Scientist: The target is a YlbF family regulator from Streptococcus: MNTPHQDLQKAKEELIDLLKHHEAVLAFQEAEKAIGQVPQISHLAGHMKAYQQEAVLFQKIEKQRAYEEAGEQADLIQHELENLPIVQDYRQKMQDASDLIQYVTKSIEERINEELRHG

The starting design is a 65-residue minibinder: MSEREEIRERLRELAELQEELEEAQREAAEGGDPDPEIALEISRLEERRAEALREIIRLLEEYLQ

A model of the two together, with the target as the first chain:
Amino acid sequence: MNTPHQDLQKAKEELIDLLKHHEAVLAFQEAEKAIGQVPQISHLAGHMKAYQQEAVLFQKIEKQRAYEEAGEQADLIQHELENLPIVQDYRQKMQDASDLIQYVTKSIEERINEELRHG
Amino acid sequence: MSEREEIRERLRELAELQEELEEAQREAAEGGDPDPEIALEISRLEERRAEALREIIRLLEEYLQ
């Protein structure tokens, strides 16, 4: 027989273990590993961000033509990235894992708070 | 900072990043033409969300031994 504190700790540990072994968490880890094996994607993402940063700078110093050119380059790369199935899959899996973690965390906090109020 | 407090901090950070990302994505969709400042913000928020998520998973594995 366990004390109430030990029962709460066991329940919390069981829920956390389920979370880290959940299909959505595993899918995110697998997708992140897969996208990391394609260095051209990180290269494109880096160039896109560099052009975005240039466009922001040129807008601030009122260099309209340079702003338009940098923005056009960033848009071309963004469109290329968004049409890659591996990027689409990665973004969906990241969203799913984030949603799951937040949902489970809220459920754990609510259960703990209820036990503290009744304890 | 204890590991429990670090996990709670990372979970709060993830929730905030998710809300900021959703707002920025909505703003980008409503704007019509691409806005480089919003696009850059989205890129940075997505990187921070991924980092926060990786850290949460790592901390959960350490917390359970």

Where does it sit?

Colleague: Its two helices lie across a helical target surface, where nonpolar I16, F28 and I101 are flanked by charged E32, K49 and R91. All structures and binding changes here are computed, not measured in a lab. Each design is compared with the baseline, the best so far.

Scientist: Take Q18H, I57W and L60F. Binder Q18 hydrogen-bonds to target S98 and D99, I57 touches target V25, F28 and Q29, and L60 meets target I16 and L19. Is predicted affinity lost or gained?

Colleague: Much is lost, and the binder has no reliable placement. Larger rings may crowd the interface, but the changes can't be separated.

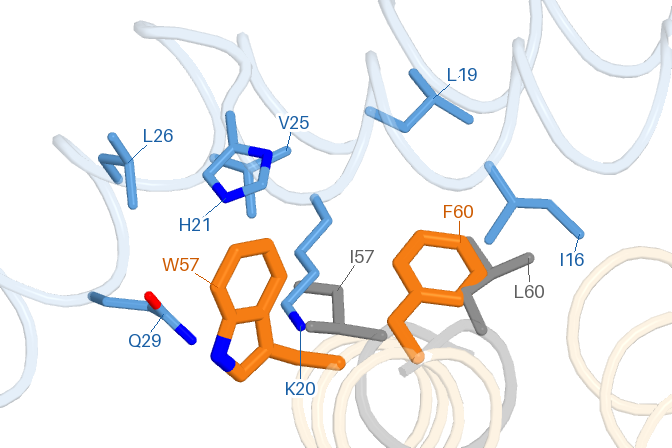
Binder changes I57W and L60F near target I16, L19, V25 and Q29, with old side chains gray, new ones orange and target residues blue. In every panel, a dashed line is a polar contact in that particular model; the text counts only contacts that most of the models share.

Scientist: Binder L14 lies against target S98, I101 and Q102, and L53 against target F28 and S98. Do L14F and L53S hurt predicted binding?

Colleague: Yes, badly, and the docking becomes uncertain. Serine probably leaves target F28 poorly covered, though the phenylalanine could also be too bulky.

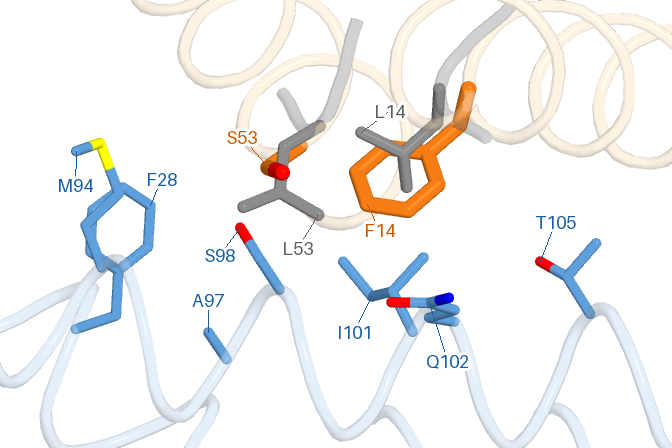
L14F and L53S near target F28, S98, I101 and Q102.

Scientist: How does modelled binding shift with S43E, L60M and E61K? Binder S43 grazes target M48 and Q52, L60 meets target I16 and L19, and E61 touches target K20.

Colleague: Downward. Binder E43 touches target M48 and hydrogen-bonds to Q52, while the other two keep their partners. The contacts don't explain the loss, though a lysine beside target K20 may be unfavorable.

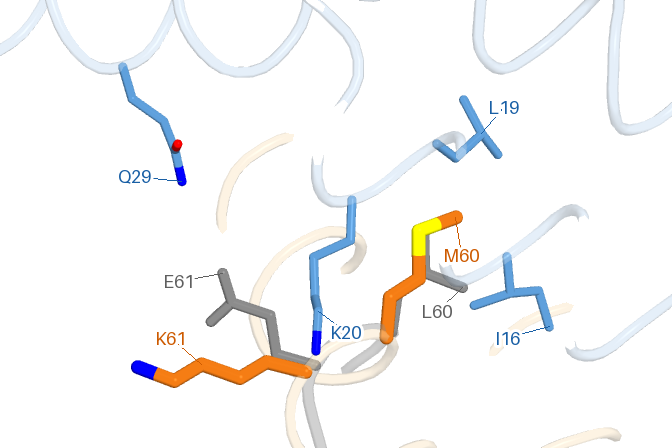
L60M and E61K near target I16, L19 and K20.

Scientist: Binder L53 and I57 both touch target F28. With L53D and I57L, does the design lose or gain predicted affinity?

Colleague: It loses heavily, with no dependable bound arrangement. Burying aspartate's charge beside an aromatic ring seems the likelier cost.

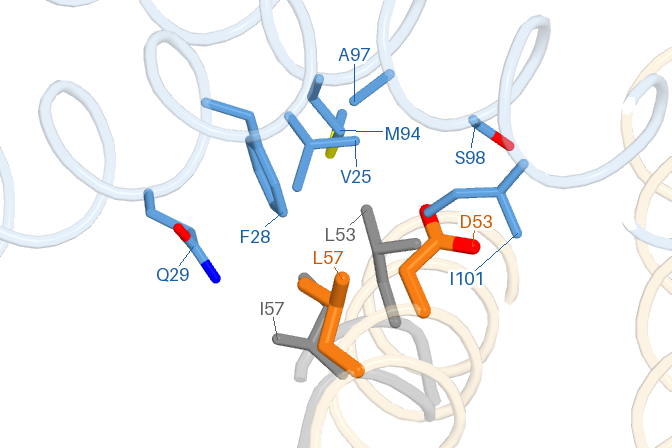
L53D and I57L near target V25, F28 and S98.

Scientist: Binder E37 brushes target V56, E47 forms a salt bridge with target K49, and L60 spans target I16 and L19. Do E37V, E47D and L60V hurt?

Colleague: Yes, predicted binding weakens. Binder V37 rests on target V56 and D47 keeps the bridge, but V60 loses target L19, perhaps because valine is too short.

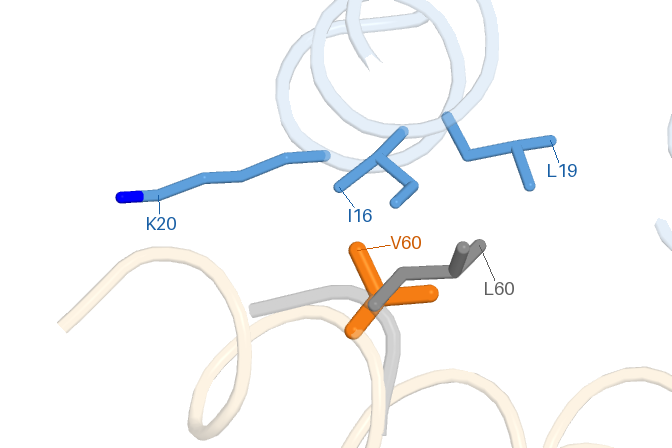
L60V near target I16, L19 and K20.

Scientist: Which way do L11Y, I57F and Y63F move things? Binder L11 touches target T105, I57 meets target V25, F28 and Q29, and Y63 touches target I16 and hydrogen-bonds to Q9.

Colleague: Computed binding moves down. Binder Y11 and F57 both add contact with target I101, but F63 lacks the hydroxyl that bonded to target Q9. That loss, or crowding, may outweigh the added contact.

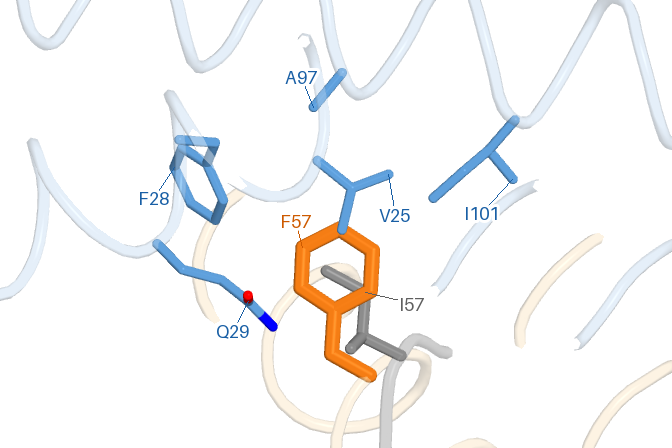
I57F near target V25, F28, Q29 and I101.

Scientist: Now L11A and E46R. Binder L11 rests on target T105, and E46 forms a salt bridge with target R91. Is predicted affinity lost or gained?

Colleague: There is a large gain, and this becomes the baseline. Binder A11 still touches target T105, R46 lies against target R91 despite their like charges, and binder E47 adds packing against target K49. The contacts don't readily explain it, though the smaller alanine may let the helices settle better.

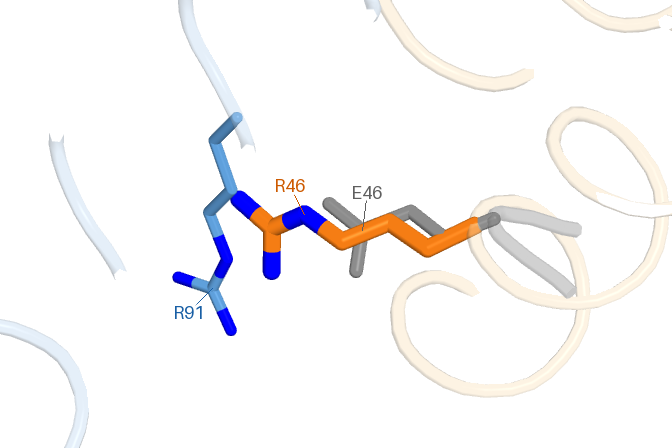
E46R beside target R91.

Scientist: Binder L53 now touches target F28, M94, A97 and I101, and I57 touches target V25 and F28. Do L53F and I57N hurt modelled binding?

Colleague: Yes, severely, leaving no trustworthy placement. Phenylalanine may overfill the space, while asparagine brings a polar amide to a greasy patch.

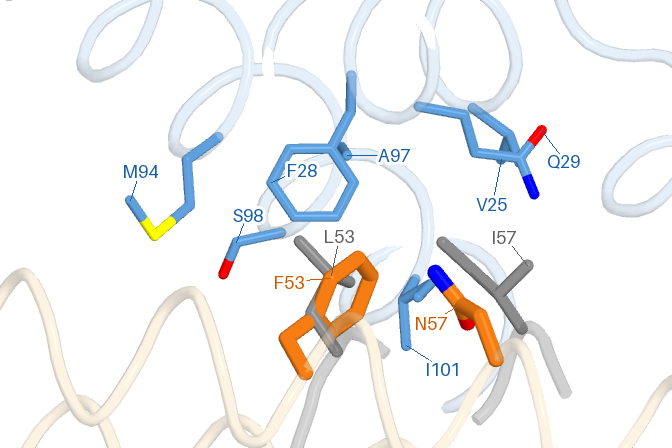
L53F and I57N, laid onto the earlier design's pose, near target V25, F28, M94 and I101.

Scientist: Binder Q18 hydrogen-bonds to target Q95 and S98 and touches Q102. Binder A39 touches target Q52, and S43 hydrogen-bonds to it. How does predicted binding shift with Q18E, A39G and S43R?

Colleague: Sharply downward. Binder E18 keeps only target S98, and G39 hardly reaches target Q52. Binder R43 presses against target A45 and K49, and binder E47 loses its salt bridge, possibly because the arginine repels that lysine.

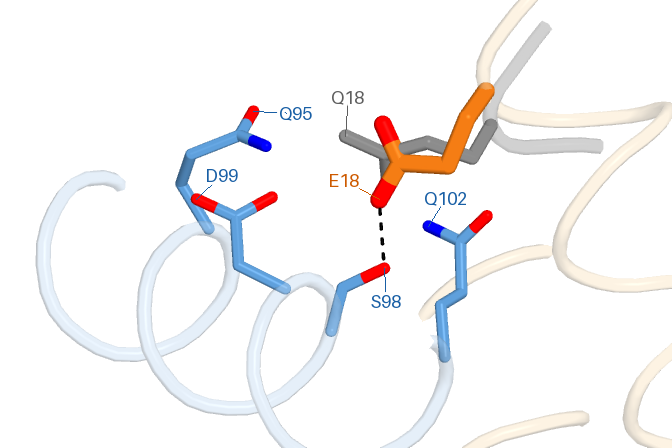
Q18E near target Q95, S98, D99 and Q102.

Scientist: Binder R12 has no consistent target contact, while E47 pairs with target K49. Do R12I and E47Q lose or gain predicted affinity?

Colleague: They lose it. Binder I12 also has no steady partner, and Q47 only skims target K49. Losing the charge pair probably outweighs new contacts from binder R4 and R8 to target I112 and E109.

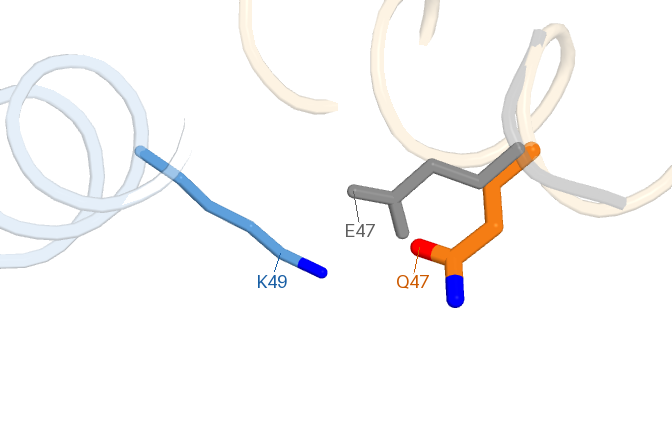
E47Q beside target K49.

Scientist: Binder E47 and R54 form salt bridges with target K49 and E32, respectively. Do E47L and R54E hurt?

Colleague: Yes, expected binding falls greatly, and no convincing complex emerges. Leucine can't pair with lysine, and glutamate would likely repel target E32.

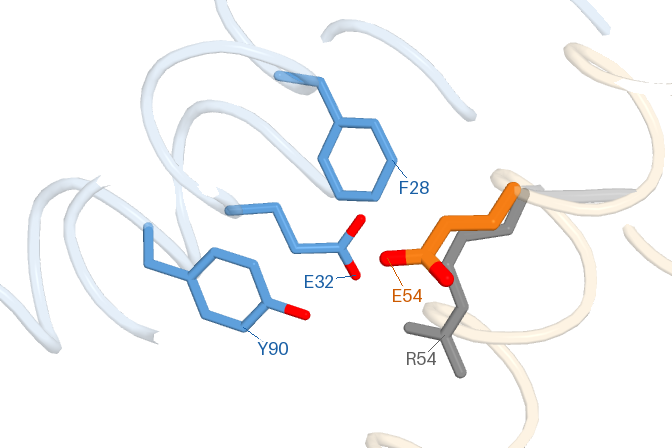
R54E, laid onto the earlier design's pose, near target F28, E32 and Y90.

Scientist: Binder A39 sits against target Q52, and L60 against target I16 and L19. Do A39Y and L60W shift computed binding?

Colleague: Far downward, with the binder's position unresolved. Both changes add large rings where there may be little room.

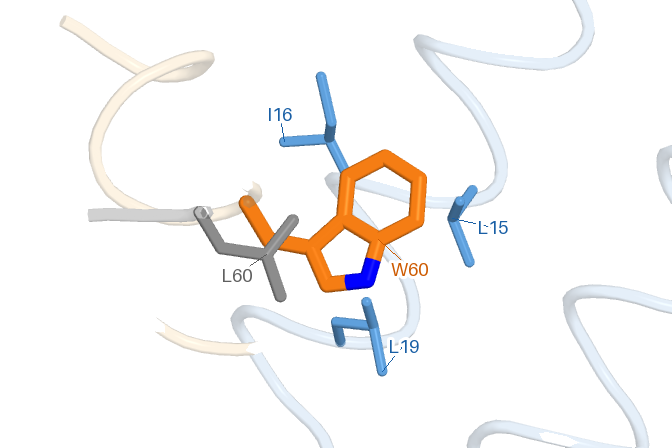
L60W near target L15, I16 and L19.

Scientist: Binder A11 touches target T105, and I57 meets target V25 and F28. Do A11E and I57T bring a predicted loss or gain?

Colleague: A large loss, without a reliable docking. Glutamate adds size and charge where alanine sufficed, and threonine offers less nonpolar surface, so either could be responsible.

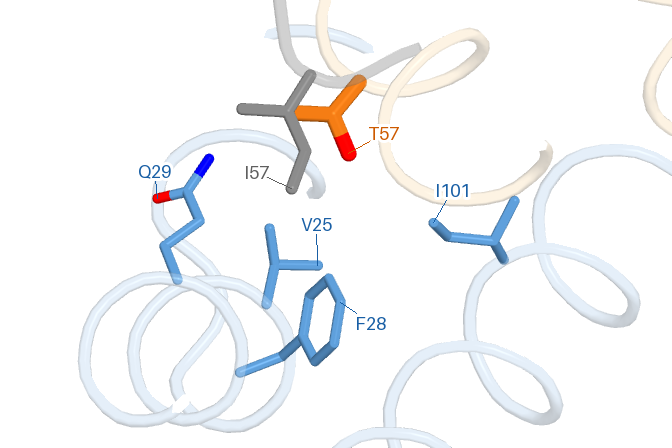
I57T near target V25, F28, Q29 and I101.

Scientist: Binder A28 has no steady partner, and S43 hydrogen-bonds to target Q52. Do A28E and S43T hurt predicted binding?

Colleague: No, they help, and both join the baseline. Binder E28 hydrogen-bonds to target Q78, and T43 keeps its bond while adding contact with target K49, though binder L53 loses target I101. Glutamate's reach or threonine's extra methyl could explain the gain.

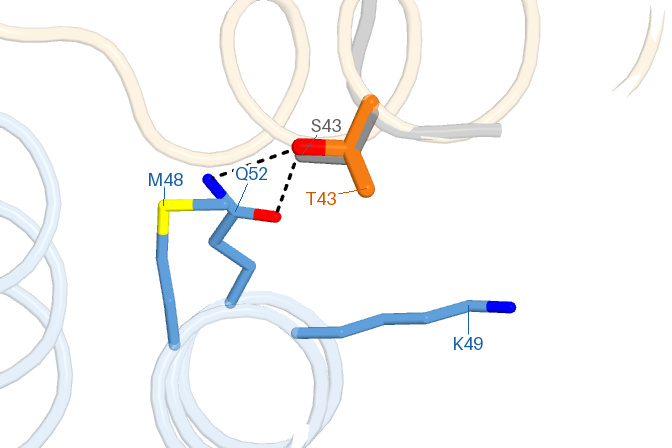
S43T near target M48, K49 and Q52.

Scientist: Binder L40 touches target Q52 and Q53, T43 engages target K49 and Q52, and R49 touches target M94 and hydrogen-bonds to Q95. Where does modelled binding go with L40E, T43R and R49Y?

Colleague: Steeply down. Binder E40 makes only glancing contact, and Y49 bonds to target S98 instead of Q95. Binder R43 gives up target Q52 and puts positive charge beside target K49, again a plausible cost.

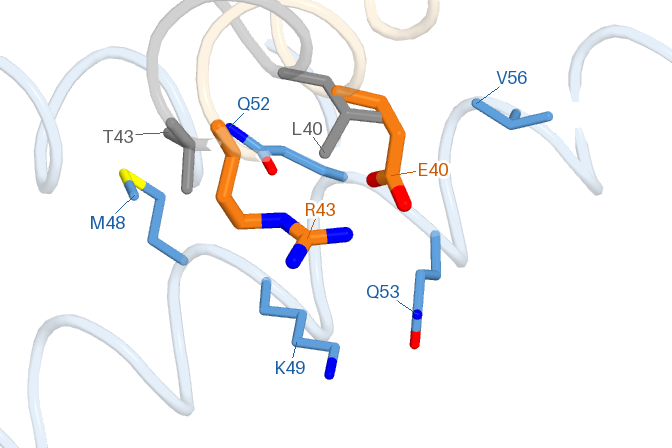
T43R and L40E near target K49, Q52 and Q53.

Scientist: Consider Q18E, T43R and I56F. Binder Q18 bonds to target Q95 and S98, T43 bonds to target Q52, and I56 touches target I101. Is predicted affinity lost or gained?

Colleague: A great deal is lost. Binder F56 reaches target L19, I101 and T105, but E18 sits near target D99 and R43 near target K49. Those like-charge pairs may outweigh the extra packing.

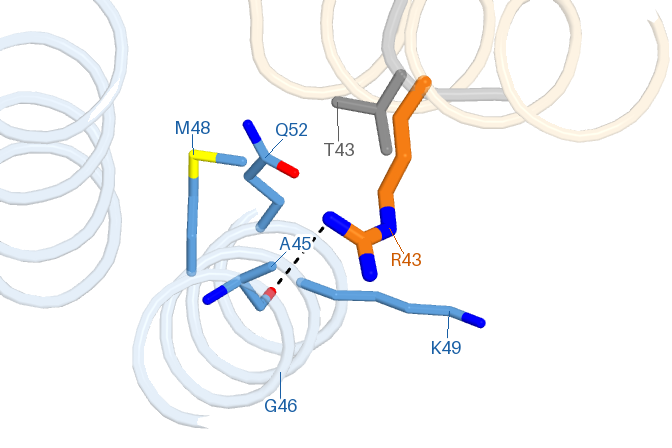
T43R near target A45, K49 and Q52.

Scientist: Binder R4 lies against the like-charged target K12, I56 touches target I101, and E61 grazes target K20 and Q29. Do R4F, I56S and E61W hurt?

Colleague: No, predicted binding improves, and all are kept. Binder F4 nestles against target T105, I108, E109 and I112, W61 rests on target K20, and S56 scarcely reaches target I101. Trading repulsion for nonpolar contact at position 4 is a plausible reason, though no design isolates it.

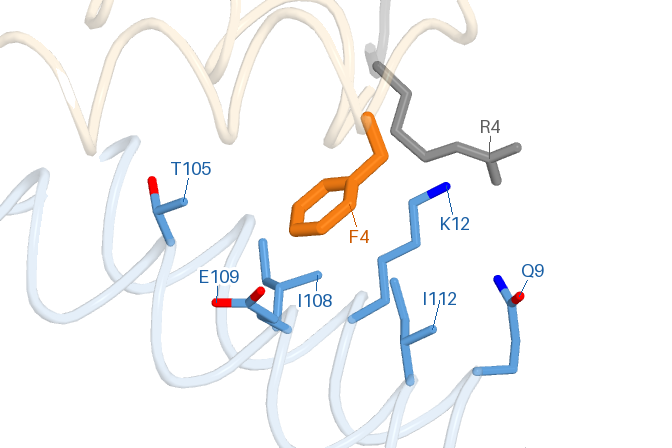
R4F near target K12, T105, I108, E109 and I112.

Scientist: Which design is best overall?

Colleague: That one, predicted to bind far better than the start. It carries R4F, L11A, A28E, S43T, E46R, I56S and E61W: MSEFEEIRERARELAELQEELEEAQREEAEGGDPDPEIALEITRLRERRAEALRESIRLLWEYLQ

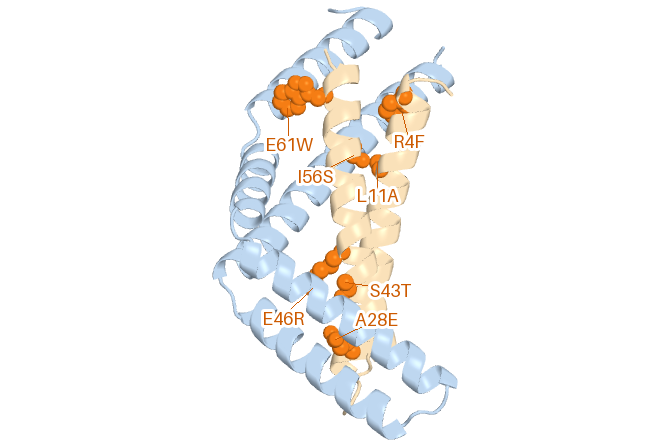
The final complex, with the target pale blue, the binder pale orange and side chains that differ from the start as orange spheres.

Scientist: So what does this target want from a binder?

Colleague: Changes came in groups, so single-position preferences are inferences. The predictions favor a core of medium-sized aliphatic side chains: binder L53 and I57 over target F28, with binder L14 and L60 against target I101 in the final complex. They also favor an aromatic at binder position 4 by target I108 and I112, and a small residue at 11 facing target T105.

Around that core, they favor binder E47 opposite target K49, binder R54 opposite target E32, neutral glutamine at binder 18 and a small hydroxyl side chain at binder 43 for target Q52. Binder E28 and W61 may add useful edge contacts.

They disfavor polar residues or large rings in the core, arginine at binder 43, and removing the charge pairs at binder 47 and 54. Not every salt bridge is needed, though: the best design does without the one to target R91.